# Point mutations in a nanobody against adenosylmethionine decarboxylase

The target is an adenosylmethionine decarboxylase from a viral metagenome, possibly a single domain of the protein. The site spans a largely polar helical face and the neighbouring strands and loops.

Target sequence: MFNNYESAGKHMVCDLKCIKNRELLNNCHLLKNMMKDICKKYDFQILNEVEHQFHPIGCTIIFLLAESHMSIHTFPEKQYISFDIYTCRQYNDNSVYTEIYNHIINRLDASEENSSVNIIERFF

Starting nanobody (VHH): QLQLVESGGGLVQAGGSMRLSCAASGSKLGYSVGWHRQAPGKQRELVAAILGRSTLYDDSVKGRFTISRDNTKNTVYLQMNSLKVEDTAVYYCARFKYDGEQGYYWGQGTQVTVSS

Computed backbone of the complex, before any changes:
Amino acid sequence: MFNNYESAGKHMVCDLKCIKNRELLNNCHLLKNMMKDICKKYDFQILNEVEHQFHPIGCTIIFLLAESHMSIHTFPEKQYISFDIYTCRQYNDNSVYTEIYNHIINRLDASEENSSVNIIERFF
Amino acid sequence: QLQLVESGGGLVQAGGSMRLSCAASGSKLGYSVGWHRQAPGKQRELVAAILGRSTLYDDSVKGRFTISRDNTKNTVYLQMNSLKVEDTAVYYCARFKYDGEQGYYWGQGTQVTVSS
Repeated sequence: MFNNYESAGKHMVCDLKCIKNRELLNNCHLLKNMMKDICKKYDFQILNEVEHQFHPIGCTIIFLLAESHMSIHTFPEKQYISFDIYTCRQYNDNSVYTEIYNHIINRLDASEENSSVNIIERFF
Repeated sequence: QLQLVESGGGLVQAGGSMRLSCAASGSKLGYSVGWHRQAPGKQRELVAAILGRSTLYDDSVKGRFTISRDNTKNTVYLQMNSLKVEDTAVYYCARFKYDGEQGYYWGQGTQVTVSS
């Protein structure tokens, strides 16, 4: 098996914690717009979207991308968002992913100290 | 205003080790800092980053390089082990901008040259 010869892209997973932007945290429409802004900036083509706003609170949004997916799951009662993106794109380095992470941290006013990010390379 | 000054670069034989330092003055490093490098004729590339409590490495340096920081000295480090000729580059310290602007604050760079 020669997985180390051929990258299948990267999967970034984020735990966004102690979020102070409560308006964005519990607003599925605003969160979807944030995700669309990211897709526009990095030229991710959205093929389809699904979303569900839970009652009394919480939201799940999943974008099917031409090159895999982007998703958000919110837990407003915990001031927490789970975010992930998988893309089969080949970039020269990880800077696109770190920029997306820092953008989301800034938009949510999430705790940089308590939040976390991991990037997992995928192989054929 | 934030200033970043790299040091510790120089000439090293392949297989050797080197430690880079980046001292910040004028303000704190913040939570999102990293090392980039640029080889002649190539684009600048992210080598390693500290993002709050997470660390990230370029695939080409995983297991060989370690990023760390000392907040009491307002300094970020890059420990480079098992150096290869292809690690030859100017190494830049960077901090992500938070105040509505995108991009980085950059240092002036320090040359690392790995000889065979």

Numbering is sequential along each chain, not by an antibody scheme. All structures and outcomes are computed rather than measured, so even plausible binding effects remain predictions. Each round makes one mutation in the baseline, the best binder so far.

Round 1. The predicted effect of Gln102Pro, in CDR3, on affinity is negligible. Glutamine hydrogen-bonds to target Lys41, whereas proline only rests against it, and binder Arg53 gains a hydrogen bond to target Asn114. These changes may offset each other, and the baseline keeps Gln102.

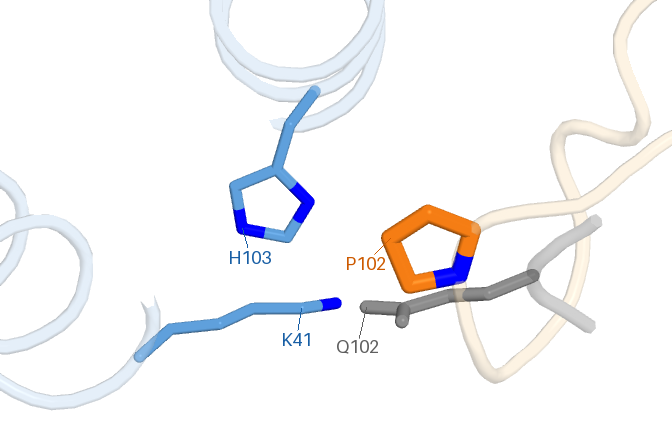
Gln102Pro is shown with target Lys41 and His103, with the old side chain gray, the new one orange and target residues blue. The close-ups each come from a single predicted structure, whose polar contacts are dashed; only those that persist from model to model count as bonds in the text.

Round 2. On this prediction, Leu56Ile in CDR2 would make binding far stronger. Leucine contacts only target Ile119, while isoleucine also reaches Asn94 and Thr98. Branching nearer the backbone probably fits the same hydrophobic bulk more closely to this surface. The variant becomes the baseline.

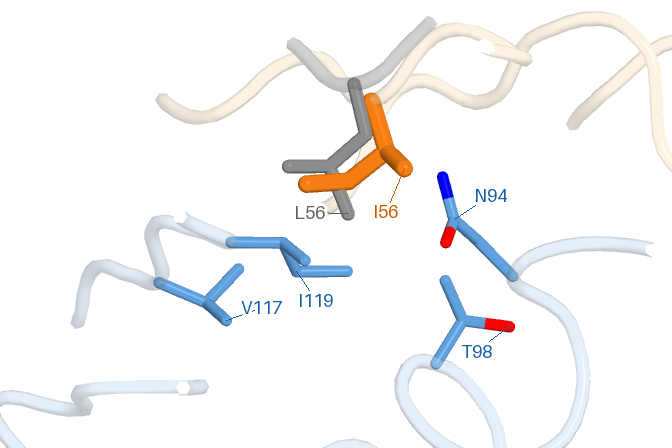
Leu56Ile is shown with target Asn94, Thr98, Val117 and Ile119.

Round 3. If tested, Ser32Leu in CDR1 is expected to come out behind the baseline. Serine's hydrogen bond to target Asn102 gives way to packing against Asn102 and Glu112, and binder Tyr98 loses contact with target Asn106. These polar neighbours may suit a small hydroxyl better than a bulky hydrocarbon.

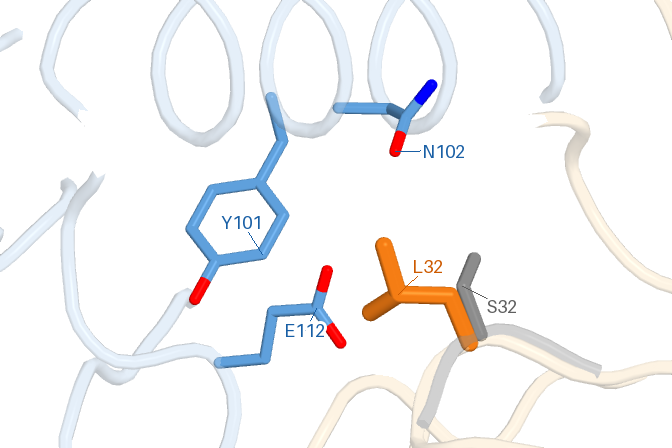
Ser32Leu is shown with target Tyr101, Asn102 and Glu112.

Round 4. When Ser54Arg is introduced into CDR2, predicted binding declines sharply. Serine lies against target Val117 and hydrogen-bonds to its backbone. The variant cannot be placed reliably on the target, so its contacts are unknown, but arginine is plausibly too large for so close an approach.

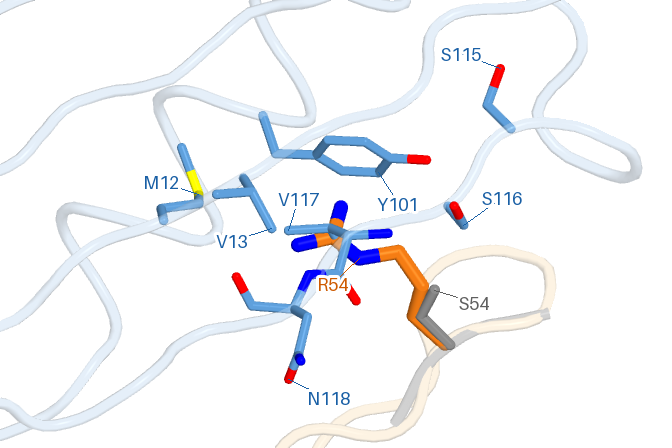
Ser54Arg is overlaid on the baseline pose near target Ser116, Val117 and Asn118.

Round 5. Set against the baseline, the Gly52Leu variant is computed to bind far less well. This CDR2 glycine only grazes target Glu112, and no dependable bound arrangement emerges with leucine. The loop may lack room for a side chain or need glycine's backbone freedom.

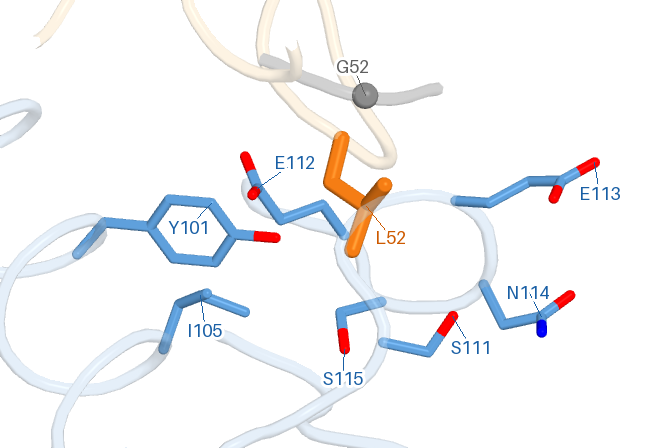
Gly52Leu is overlaid on the baseline pose near target Tyr101, Ile105 and Glu112.

Round 6. In the Asp58His variant, modelled binding is about as strong as in the baseline. The CDR2 aspartate skims target Asn92, Asp93 and Asn94. Histidine hydrogen-bonds to the backbone of that Asn92 and leans on Asp93, but these contacts bring no evident advantage, and Asp58 stays.

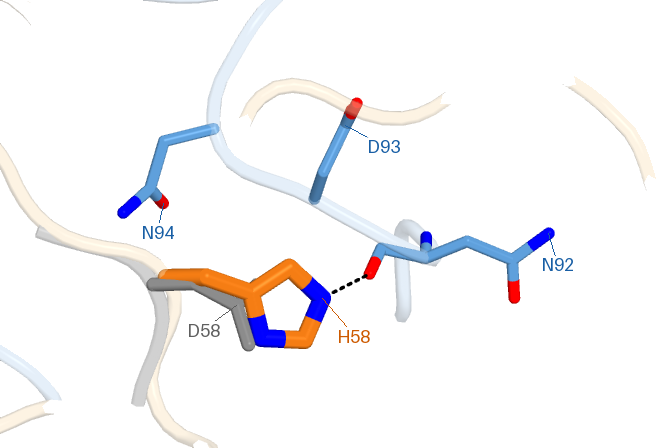
Asp58His is shown with target Asn92, Asp93 and Asn94.

Round 7. The expected effect of Phe96His, in CDR3, is strongly detrimental. Both rings sit against target Asn102, although binder Tyr98 loses its contact with target Asn106. The smaller, more polar ring may support the loop less well, but the contacts alone do not explain so large a drop.

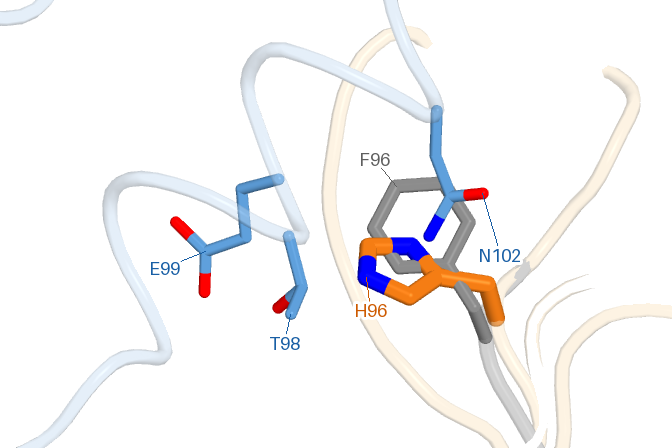
Phe96His is shown with target Thr98, Glu99 and Asn102.

Round 8. As predicted, Tyr98Gln in CDR3 would leave binding about the same. Tyrosine lies against target Asn106, whereas glutamine contacts and hydrogen-bonds to target Glu112, and binder Phe96 gains contact with target Thr98. The exchange appears even, and Tyr98 is retained.

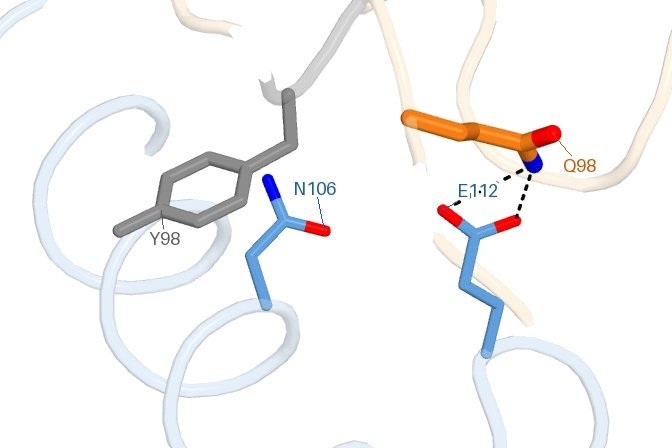
Tyr98Gln is shown with target Asn106 and Glu112, with the old binder overlaid on the new pose.

Round 9. If tested, Ile56Met is expected to fall far behind the baseline. Methionine keeps the contacts with target Thr98 and Ile119 but trades Asn94 for Val117. Since leucine also trails isoleucine, a compact, beta-branched shape seems to matter beyond hydrophobicity alone.

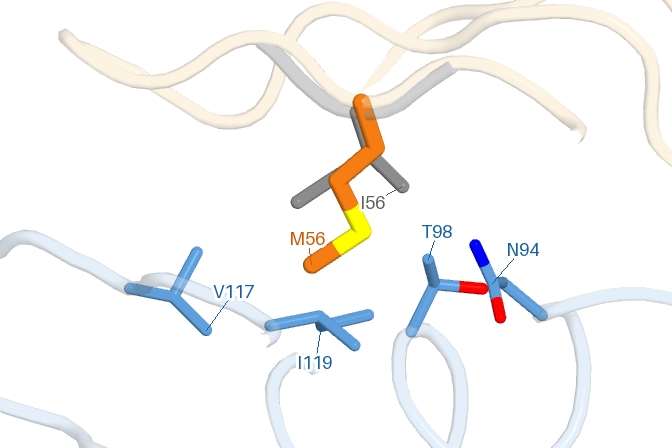
Ile56Met is shown with target Asn94, Thr98, Val117 and Ile119.

Round 10. When Gly103Arg is introduced into CDR3, predicted binding improves. Neither residue makes a lasting contact with the target. However, target Asn102 changes partners, gaining a hydrogen bond from binder Gln102 while losing its bond to binder Ser32 and its contact with binder Phe96. The benefit is probably indirect, perhaps from a reshaped or less flexible loop. The variant becomes the baseline, carrying Ile56 and Arg103.

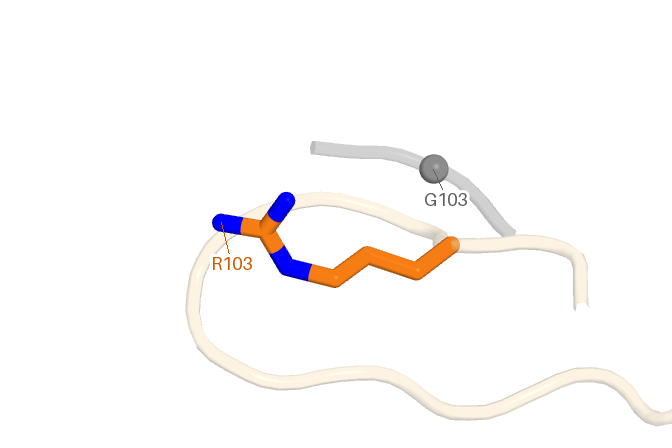
Gly103Arg is shown with no target residue near enough to draw.

Round 11. Compared with the baseline, the Tyr104Trp variant has far inferior computed binding. This CDR3 tyrosine hydrogen-bonds to target Glu99, while tryptophan finds no stable partner. Binder Tyr98 also loses its hold on target Asn102 and His103, although binder Phe96 regains contact with Asn102. The larger ring lacks the hydroxyl and may displace the loop.

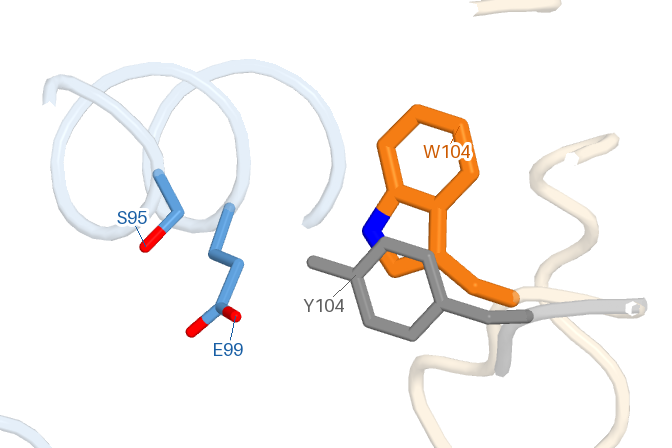
Tyr104Trp is shown with target Ser95 and Glu99.

Round 12. In the Tyr104His variant, modelled binding is weaker than in the baseline. Histidine makes no persistent contact, so the bond to target Glu99 disappears, as does that between binder Gln102 and target Asn102. Histidine can donate a hydrogen bond but is probably too short to do so here.

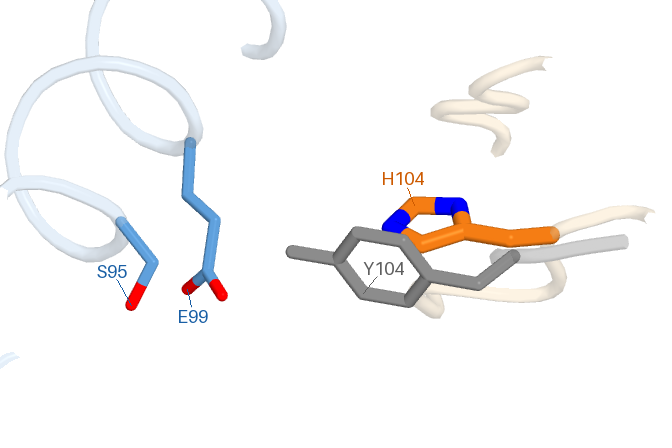
Tyr104His is shown with target Ser95 and Glu99.

Round 13. For Asp58Asn, essentially no effect on affinity is expected. Like aspartate, the neutral amide only brushes target Asn92 and Asp93, suggesting that the charge is dispensable. Elsewhere, binder Glu101 gains a salt bridge with target Lys41, and binder Leu46 loses contact with target Asn94. The baseline is unchanged.

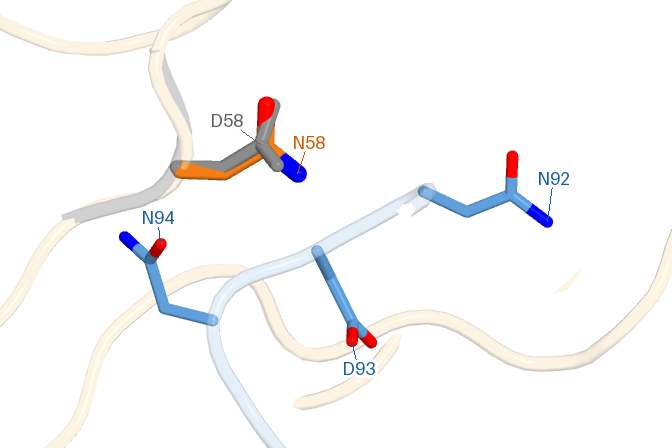
Asp58Asn is shown with target Asn92, Asp93 and Asn94.

Round 14. On this prediction, Tyr104Met would make binding weaker. Methionine does not replace the hydrogen bond to target Glu99, and binder Tyr98 and Gln102 both disengage from target Asn102. A new bond from binder Tyr31 to target Glu113 apparently fails to compensate. All three replacements point to a need for tyrosine's hydroxyl and reach.

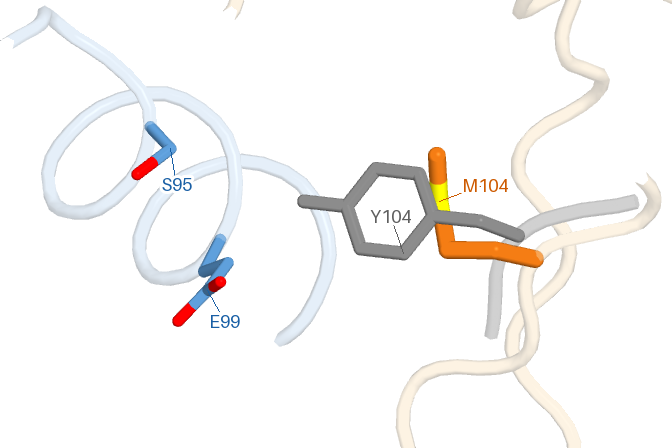
Tyr104Met is shown with target Ser95 and Glu99.

Round 15. In a test, Asp58Thr is predicted to finish behind the baseline. Both residues make only glancing contact with target Asn92, Asp93 and Asn94, so the contacts do not explain the loss. Threonine's beta branch, absent from aspartate, histidine and asparagine, may suit the local backbone poorly.

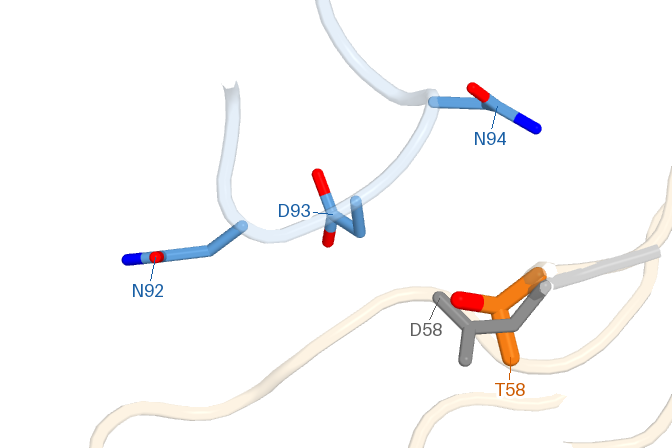
Asp58Thr is shown with target Asn92, Asp93 and Asn94.

Round 16. When Leu51Glu is introduced into CDR2, computed binding declines steeply. Leucine nestles against target Thr98, Tyr101 and Val117, whereas the variant has no reliable placement. Burying a carboxylate against this largely nonpolar patch would probably strip away its water without supplying a counter-charge.

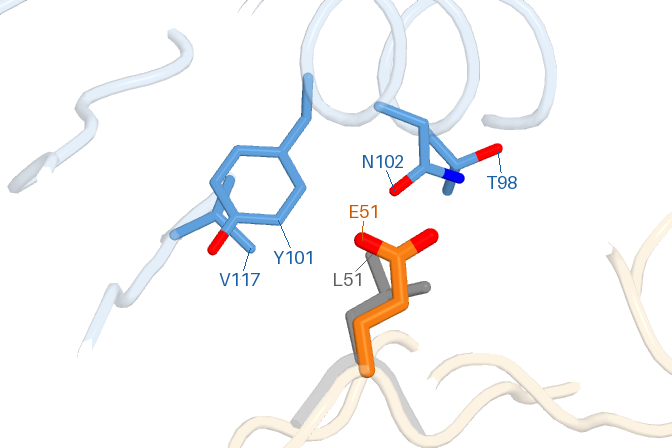
Leu51Glu is overlaid on the baseline pose near target Thr98, Tyr101, Asn102 and Val117.

Round 17. Set against the baseline, the Asp58Glu variant is practically indistinguishable in predicted binding. The longer side chain reaches target Asp93 and Asn94 and hydrogen-bonds to the latter's backbone and side chain. Binder Ile56 meanwhile loses contact with that asparagine, which may cancel the gain. Asp58 is retained.

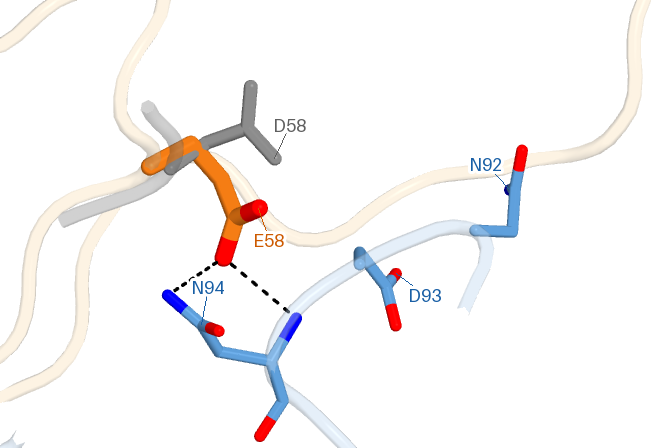
Asp58Glu is shown with target Asn92, Asp93 and Asn94.

Round 18. In the Tyr98Thr variant, modelled binding is weaker than in the baseline. Here tyrosine hydrogen-bonds to target Lys41 and His103 and lies across Asn102, His103 and Asn106. Threonine reaches only the two asparagines, bonding to Asn106. Binder Gln102 also loses target Glu99 and Asn102, while binder Ser32 and Phe96 return to Asn102. Tyrosine's span probably matters more now than in round 8, when it touched only Asn106 and glutamine could stand in.

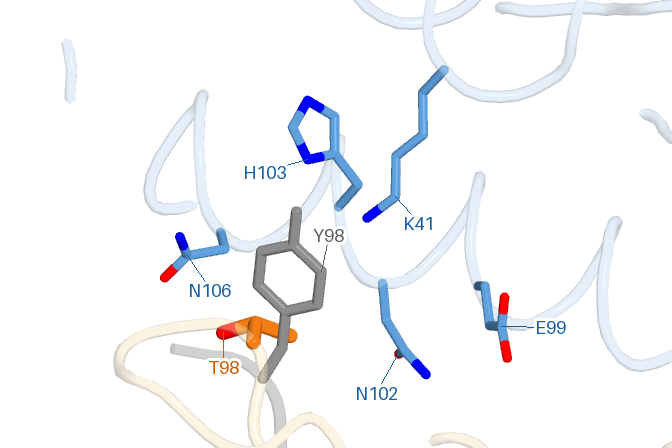
Tyr98Thr is shown with target Lys41, Glu99, Asn102, His103 and Asn106.

The best design of the series is Leu56Ile + Gly103Arg. It is predicted to bind far better than the starting nanobody, and its interface is modelled with confidence.

Final sequence: QLQLVESGGGLVQAGGSMRLSCAASGSKLGYSVGWHRQAPGKQRELVAAILGRSTIYDDSVKGRFTISRDNTKNTVYLQMNSLKVEDTAVYYCARFKYDGEQRYYWGQGTQVTVSS

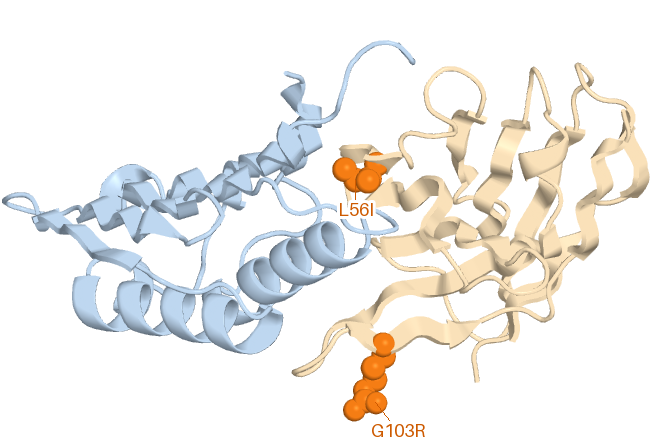
The whole final complex is shown with the target pale blue, the binder pale orange, and binder Ile56 and Arg103 as orange spheres.

Against this target, the predictions favor a closely fitted CDR2. It has hydrophobic Leu51 against target Thr98, Tyr101 and Val117, beta-branched Ile56 against target Asn94, Thr98 and Ile119, glycine at position 52, and a small Ser54 bonded to the backbone of target Val117. In CDR3 they favor long, hydroxyl-bearing aromatics, with Tyr104 reaching target Glu99 and Tyr98 reaching target Lys41 and His103. Binder Phe96 and Arg103 are also preferred, probably for indirect support. The framework adds contacts from Leu46 to the target's Asp93 loop and from Asp59 to target Lys10, though neither position is varied.

The predictions disfavor a negative charge at binder position 51, bulky replacements at 32, 52 and 54, leucine or methionine at 56, histidine at 96, threonine at 58 or 98, and every tested replacement of Tyr104. Extra hydrogen bonds from position 58 bring no predicted gain.